Student: An asparagine on a target helix, nestled against the binder's CDR2 loop, marks this site. The target is an archaeal transcription regulator AsnC/Lrp ligand binding domain-containing protein, and the binder is a nanobody.

Target sequence: MVNAYSLVSTEPGETSKVYKKIGELKGVKSVEAVAGPYDLIARIEVDSLEKLTRTLFANIRGISGVTNTTTLIVIEIK

Starting nanobody: QVQLQESGGGLVQPGGSLRLSCAASGFTFSDYVLRWYRQAPGEEREFVAFINDEADFINYADSVKGRFTISRDNGKNTLYLQMNSLKPEDTAVYFCVAEDYSQNESWGQGTQVTVSS

Here is the predicted structure of the unmutated complex.
């Protein structure tokens, strides 16, 4: 299992539409609207297949109204 | 080496239709997400449509939603844009764009669409 976060910026007035579209994607566990340098945080849990993970991030970037994304992959610290 | 070539542009009357094609070579087409952009004279490039590698996630700009349909045929390495109910404001050079998993973009040279009475 790969856990990740996608930090998403949207065009003005597009955040609600993008919020809903991100939430429809398989592998997205939650989406929250935030204040700060980003507009949305998506929490992601997918299997370890690299192609499926890359496809999900590309789908988020492909949503109309998304202007920027930053991906944070969760790592384990012992 | 990635090569993209658009075709199918031309002059059409308002309310008409065109189908654009983008032929791809030099890469594994099925591994790429694809977009159409357009650019009118003196304007910035504008997003038109997005289709992912498996064609199961598709997005449109609001200005074309309901009139344009993006599709892909991975067996023919070709991206399509069906444009219906064309308006003068759809006049632009249309570009196909391929994005690999490292977010590198490759652009075609464009095809002109002119909607005029």
């Amino acid at each position: 299992m790969v856990n990740a976060y996608s930090l998403v910026s949207t065009e003005p007035g597009e955040t609600s539409k993008v919020y809903k579209k991100i939430g429809e994607l398989k592998g997205v566990k939650s989406v929250e609207a935030v204040a700060g340098p980003y507009d949305l945080i998506a929490r992601i849990e997918v299997d370890s297949l690299e192609k499926l993970t890359r496809t999900l991030f590309a789908n988020i970037r492909g949503i109309s109204g998304v202007t920027n994304t930053t991906t944070l992959i969760v790592i384990e610290i012992k | 080496q990635v090569q993209l070539q658009e075709s199918g542009g031309g002059l059409v009357q308002p309310g008409g239709s065109l189908r654009l094609s983008c032929a791809a070579s030099g890469f594994t087409f099925s591994d790429y997400v694809l977009r159409w952009y357009r650019q009118a004279p003196g304007e910035e490039r504008e997003f038109v449509a997005f289709i992912n590698d498996e064609a199961d996630f598709i997005n449109y700009a609001d200005s074309v939603k309901g009139r344009f349909t993006i599709s892909r045929d991975n067996g023919k390495n070709t991206l399509y844009l069906q444009m219906n109910s064309l308006k003068p404001e759809d006049t632009a050079v249309y570009f196909c764009v391929a994005e690999d998993y490292s977010q590198n973009e490759s652009w075609g040279q464009g095809t002109q669409v002119t909607v005029s009475s």

Tutor: Every structure and binding outcome here comes from computation, with no measurement behind it. Numbering runs sequentially along each chain, without an antibody scheme. That asparagine is target Asn59, and the binder has an Asn59 of its own.

Student: Binder Phe57 rests against target Leu25, Asn59 and Ile63. Binder Arg35 grazes target Arg61 and Gly62, and binder Ile58 grazes target Lys21. Is binding lower or higher after R35Y+F57K+I58W?

Tutor: Predicted binding is far lower, and no reliable pose emerges. Lysine may suit the greasy leucine and isoleucine poorly, but the blame cannot be assigned to one edit.

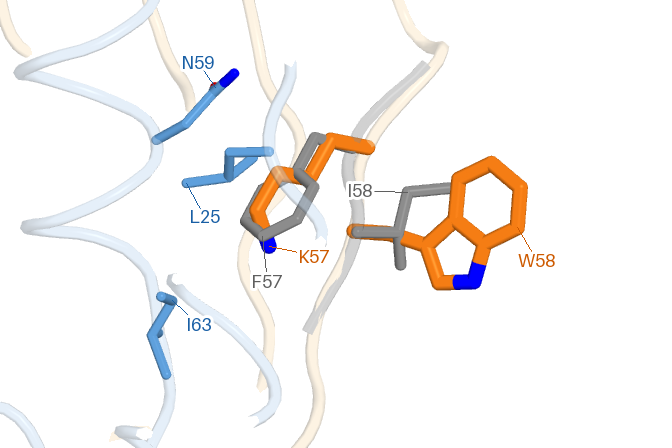
F57K and I58W are overlaid on the earlier pose, with old side chains gray, new ones orange, and target Leu25, Asn59 and Ile63 blue. Here and below, any dashes link polar atoms that lie close in one sampled model; some don't hold up in repeat predictions, and the text doesn't count them.

Student: Binder Ser102 has no lasting contact with the target. Can I order S102W without worrying about losing binding?

Tutor: No, binding is predicted to drop. The tryptophan finds no steady partner either, so the contacts don't explain the loss.

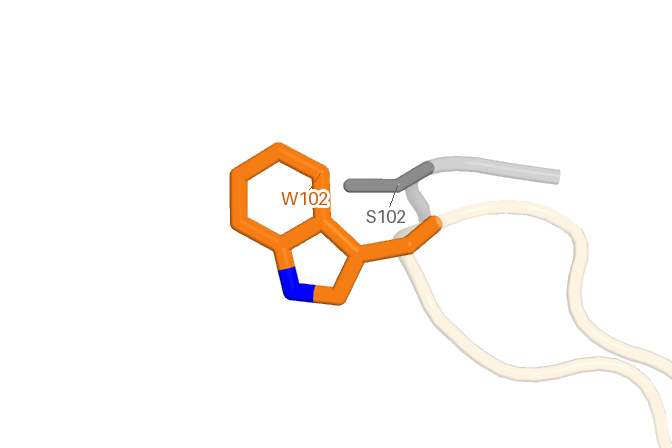
S102W is shown with no target residue near enough to draw.

Student: Any binding benefit from R35N alone, replacing the arginine that brushes target Arg61 and Gly62?

Tutor: None. It's a large predicted liability, with no dependable pose. Such light contacts hardly account for that, though asparagine may lack a useful reach or charge.

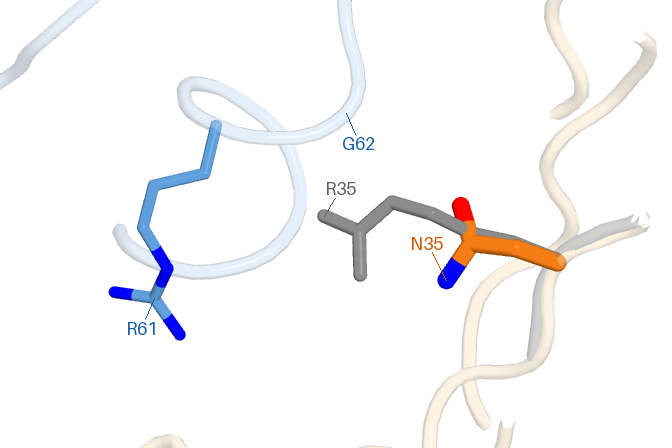
R35N is overlaid on the earlier pose beside target Arg61 and Gly62.

Student: Does R35H, at that same spot by target Arg61 and Gly62, give the target a stronger partner than the best design so far?

Tutor: No, a far weaker one in the prediction, and its placement is uncertain. A shorter, mostly neutral ring apparently cannot stand in for arginine.

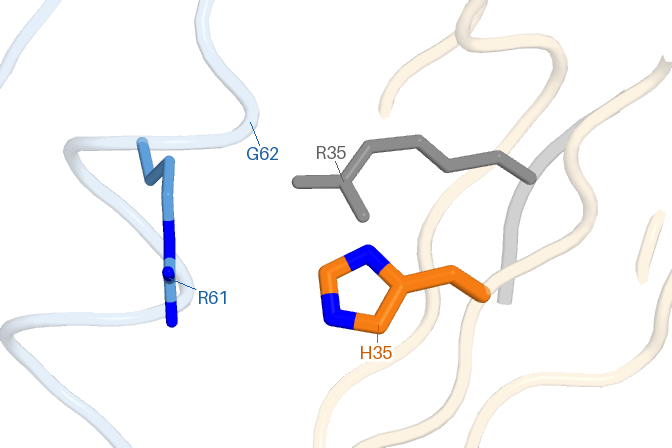
R35H appears with target Arg61 and Gly62.

Student: Binder Ser30 has no steady contact, Phe57 covers the target's Leu25 and Ile63 patch, and binder Glu99 forms a salt bridge with target Arg61. Is binding lower or higher after S30L+F57Q+E99L?

Tutor: Much lower, as modelled, with no trustworthy pose. Giving up both an aromatic ring and a charge pair is a plausible cause, though their shares are unknown.

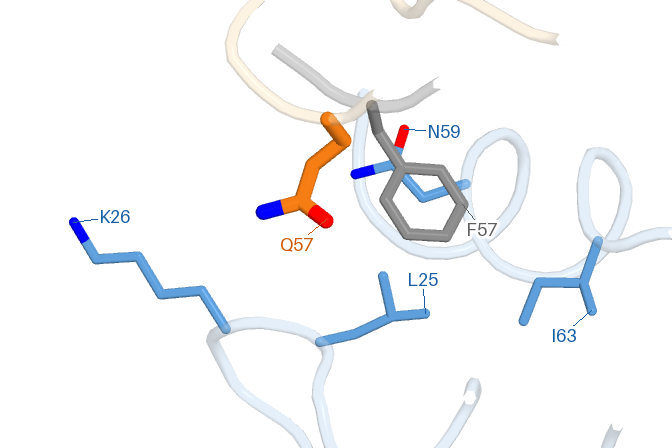
F57Q appears with target Leu25, Lys26, Asn59 and Ile63.

Student: Binder Asp53 only skims target Lys51 and Thr55. Can I safely order R35S+D53E+F57M, which also replaces the arginine near target Arg61 and the ring on target Leu25?

Tutor: No, expect binding to fall sharply. There is no convincing complex to inspect, but the earlier single edits make the loss of binder Arg35 a suspect.

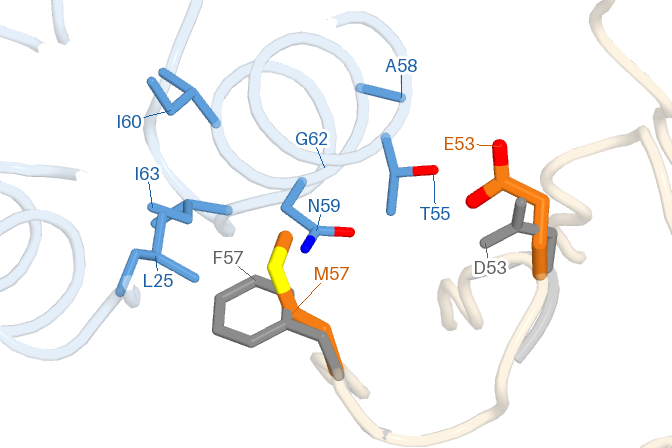
F57M and D53E are overlaid on the earlier pose near target Leu25, Thr55, Asn59 and Ile63.

Student: Binder Asn52 lies against target Asn59 and hydrogen-bonds to it. Any benefit from N52L?

Tutor: None. The computed penalty is large, and the binder finds no clear seat. Leucine is similar in size but its side chain cannot hydrogen-bond, which suggests that the polar pairing matters.

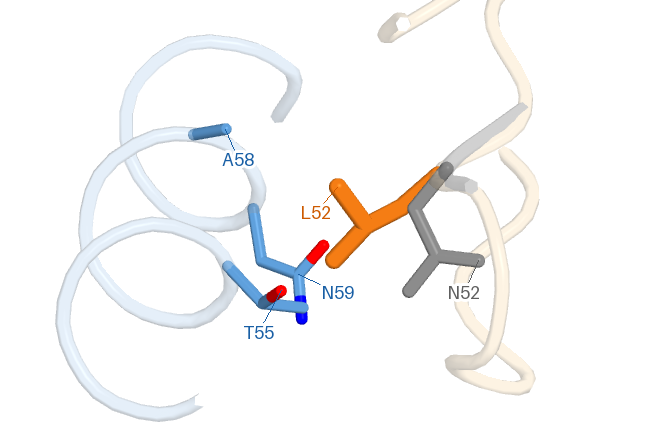
N52L is overlaid on the earlier pose with target Thr55, Ala58 and Asn59.

Student: The binder's own Asn59 hydrogen-bonds to target Lys21 and the Gly62 backbone, and touches Ile63. Does R35S+F57S+N59Y, also changing the residues facing target Arg61 and Leu25, make a stronger partner?

Tutor: No, a much weaker one is predicted, without a credible pose. Lost hydrogen bonds, lost packing and the missing arginine could each contribute.

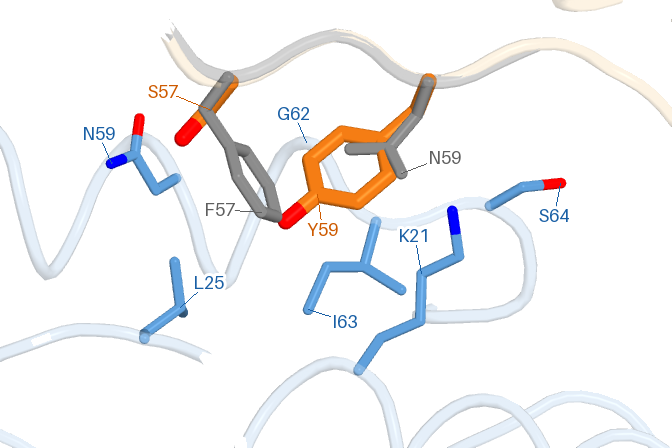
N59Y and F57S are overlaid on the earlier pose near target Lys21, Leu25, Gly62 and Ile63.

Student: Binder Ile58 brushes target Lys21, binder Glu99 pairs with target Arg61, and binder Tyr101 leans on target Arg54. Is binding lower or higher after I58Y+E99Q+Y101L?

Tutor: Lower, by prediction. Binder Tyr58 makes a backbone hydrogen bond to target Lys21, Leu101 still meets target Arg54, and binder Asp56 gains a salt bridge with target Lys26. Binder Gln99, however, has no steady contact, so its lost charge pair may outweigh those gains.

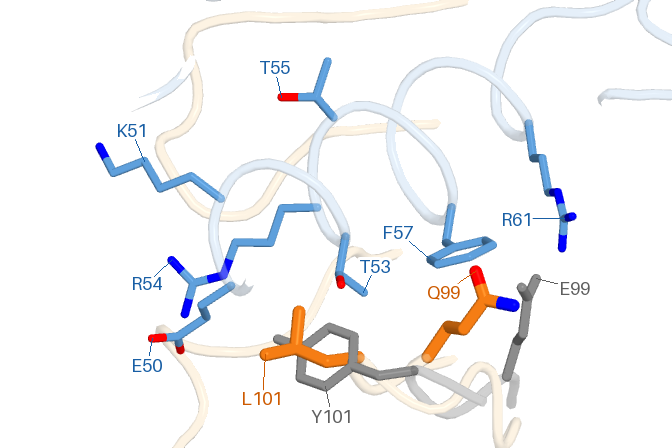
Y101L and E99Q appear with target residues including Arg54, Phe57 and Arg61.

Student: Binder Phe50 sits over target Asn59 and Gly62. Can I order F50H without losing binding?

Tutor: No, modelled binding drops. His50 touches target Gly62 and hydrogen-bonds to target Asn59, but binder Asn52 loses its hold on that asparagine. Binder Arg35 gains a bond to the target's Ala58 backbone, and binder Phe47 reaches target Gly62. Histidine may be displacing a better pairing.

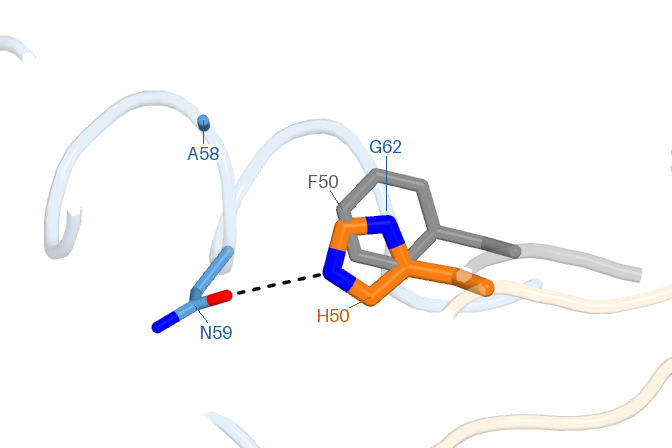
F50H appears with target Ala58, Asn59 and Gly62.

Student: Any benefit from R35S by itself, where the arginine skirts target Arg61 and Gly62?

Tutor: None. It's a heavy predicted liability, with no settled pose. Like asparagine and histidine, serine seems to lack something that the long, charged side chain supplies. The starting nanobody remains the best design so far.

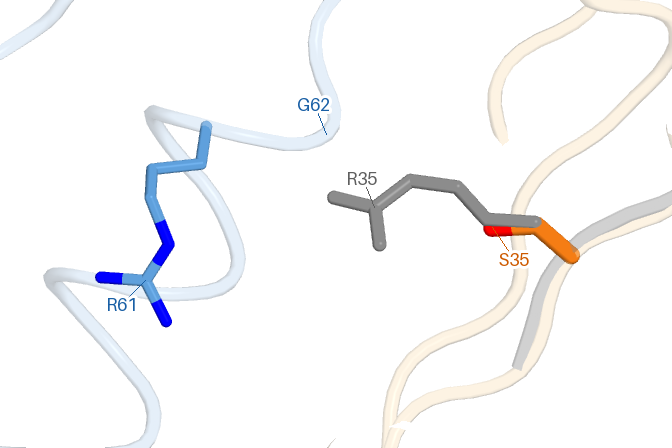
R35S is overlaid on the earlier pose next to target Arg61 and Gly62.

Student: Binder Phe57 contacts target Leu25, Asn59 and Ile63, binder Tyr101 contacts target Arg54, and binder Ser102 has no regular partner. Could you check whether F57W+Y101Q+S102W gives the target a stronger partner?

Tutor: Yes, a stronger one is predicted, and it becomes the best design so far. Trp57 keeps the old contacts, extends to target Lys21 and Glu24, and hydrogen-bonds to the target's Asn59 backbone. Binder Gln101 only grazes target Thr53 and Arg54, while binder Trp102 has no steady contact. The indole's broader face and NH donor offer a likely explanation, but F57W is not isolated. All three edits carry forward.

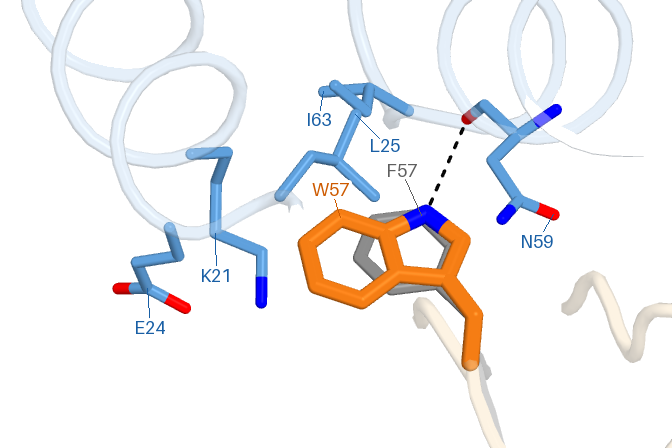
F57W appears with target Lys21, Glu24, Leu25, Asn59 and Ile63.

Student: In that design, binder Val33 rests on target Ala58, while binder Ser30 and Ile58 lightly touch target Arg54 and Lys21, respectively. Is binding lower or higher after S30G+V33A+I58E?

Tutor: Far lower in the prediction, with no reliable placement. Alanine may leave a gap over target Ala58, though glycine's flexibility or the added charge could also hurt.

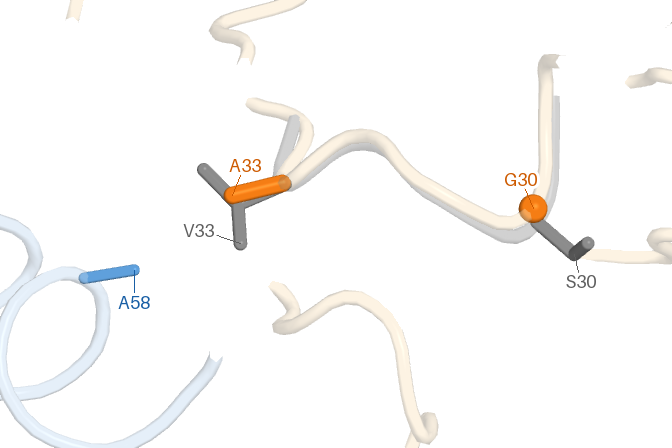
V33A and S30G appear with target Ala58.

Student: Binder Asn52 still hydrogen-bonds to target Asn59. Can I order N52Y without worry?

Tutor: No, binding is expected to fall steeply, and the pose is unresolved. Taken with leucine, tyrosine suggests that this position needs a side chain both compact and polar.

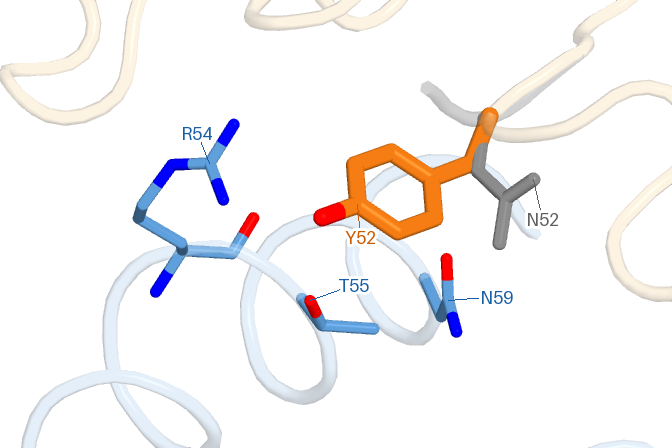
N52Y is overlaid on the earlier pose with target Arg54, Thr55 and Asn59.

Student: Binder Arg35 now hydrogen-bonds to the backbone of target Arg61, despite their like charges. Binder Phe50 covers target Asn59 and Gly62, and binder Asn52 bonds to that asparagine. Any benefit from R35Y+F50L+N52D?

Tutor: None. Computed binding is far worse, with no believable pose. Each position has already been sensitive to a single edit, so any of them could be responsible.

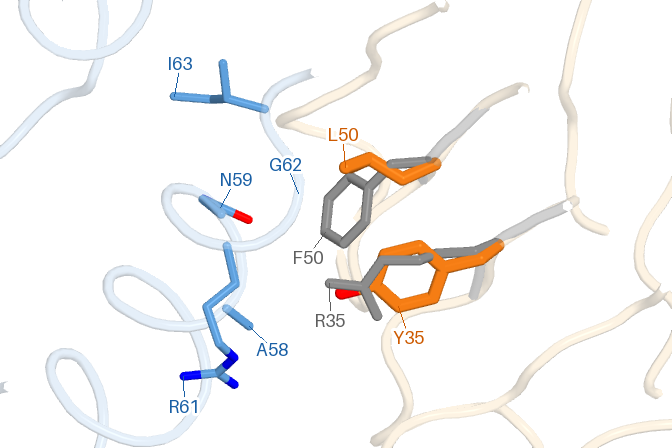
F50L and R35Y are overlaid on the earlier pose near target Ala58, Asn59, Arg61 and Gly62.

Student: Does V33F, replacing the valine against target Ala58, give a stronger partner than the best design so far?

Tutor: Yes, a stronger one as modelled, and the edit is kept. Phe33 spans target Thr55 and Ala58. Binder Asp31 gains a salt bridge with target Lys51, and binder Gln101 a backbone hydrogen bond to target Arg54. Binder Asp53 trades a salt bridge with target Arg54 for a hydrogen bond to target Thr55. The ring probably fills spare room and helps its neighbours settle along the helix.

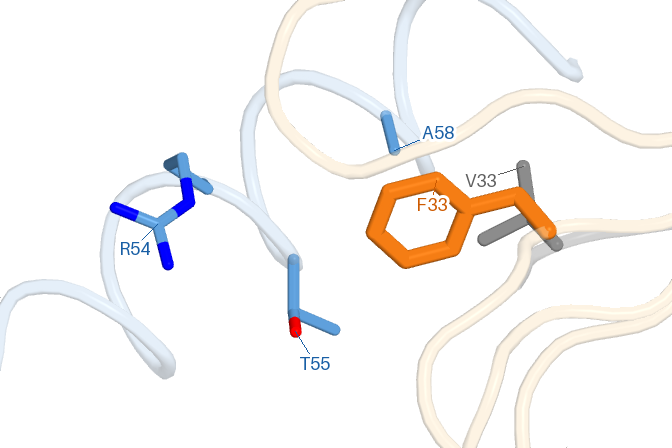
V33F appears with target Arg54, Thr55 and Ala58.

Student: With binder Phe33 on target Thr55 and Ala58, binder Asp53 bonded to that threonine, and binder Gln103 against target Arg61, is binding lower or higher after F33M+D53E+Q103K?

Tutor: It is predicted to be far lower. Met33 retains only target Ala58, Glu53 just brushes target Arg54, and Lys103 presses a positive charge against target Arg61. The links from binder Asp31 to target Lys51 and from binder Gln101 to target Arg54, a salt bridge and a hydrogen bond, disappear. Reduced packing and repulsion may both contribute, and these edits are dropped.

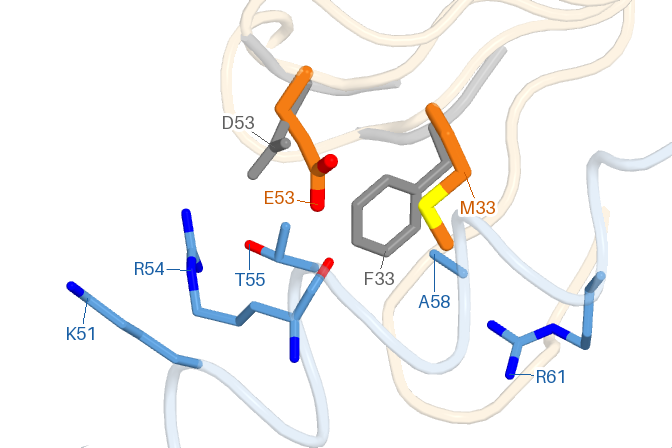
F33M and D53E appear with target Lys51, Arg54, Thr55, Ala58 and Arg61.

Student: Which design is best overall?

Tutor: The one carrying V33F+F57W+Y101Q+S102W. Its predicted binding is far better than the starting nanobody's, and its interface is modelled with confidence.

Final sequence: QVQLQESGGGLVQPGGSLRLSCAASGFTFSDYFLRWYRQAPGEEREFVAFINDEADWINYADSVKGRFTISRDNGKNTLYLQMNSLKPEDTAVYFCVAEDQWQNESWGQGTQVTVSS

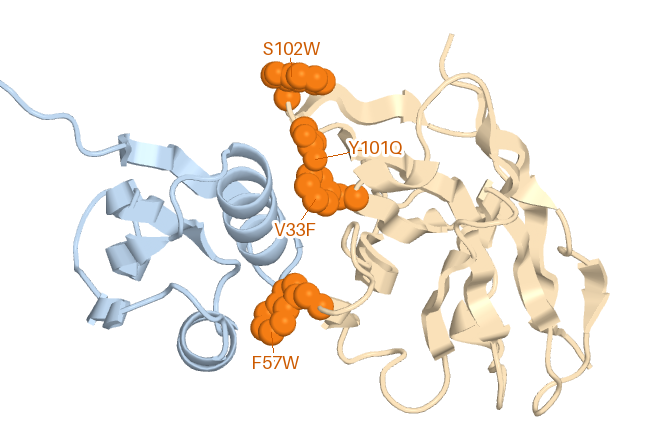
The whole final complex shows the target in pale blue, the binder in pale orange, and side chains that differ from the start as orange spheres.

Student: So what does this target want from a binder?

Tutor: The predictions favor aromatic side chains against its helices: binder Phe33 over target Thr55 and Ala58, binder Phe50 over target Asn59 and Gly62, and probably binder Trp57 across the patch around target Leu25 and Ile63. Binder Gln101 and Trp102 come along without evidence of a benefit of their own.

Among the binder's polar residues, they favor keeping Asn52 as a compact partner for target Asn59, and Arg35, although its contacts don't fully explain why. Less directly, they support binder Asn59 bonding to target Lys21 and Gly62, and acidic binder residues at 31, 53 and 99, facing target Lys51, Thr55 and Arg61, respectively.

They argue against replacing binder Arg35, putting a greasy or bulky residue at 52, or using histidine at 50. Shrinking binder position 33, removing the ring at 57, neutralizing 99 and placing lysine at 103 also look unfavorable, though those warnings rest on combined edits.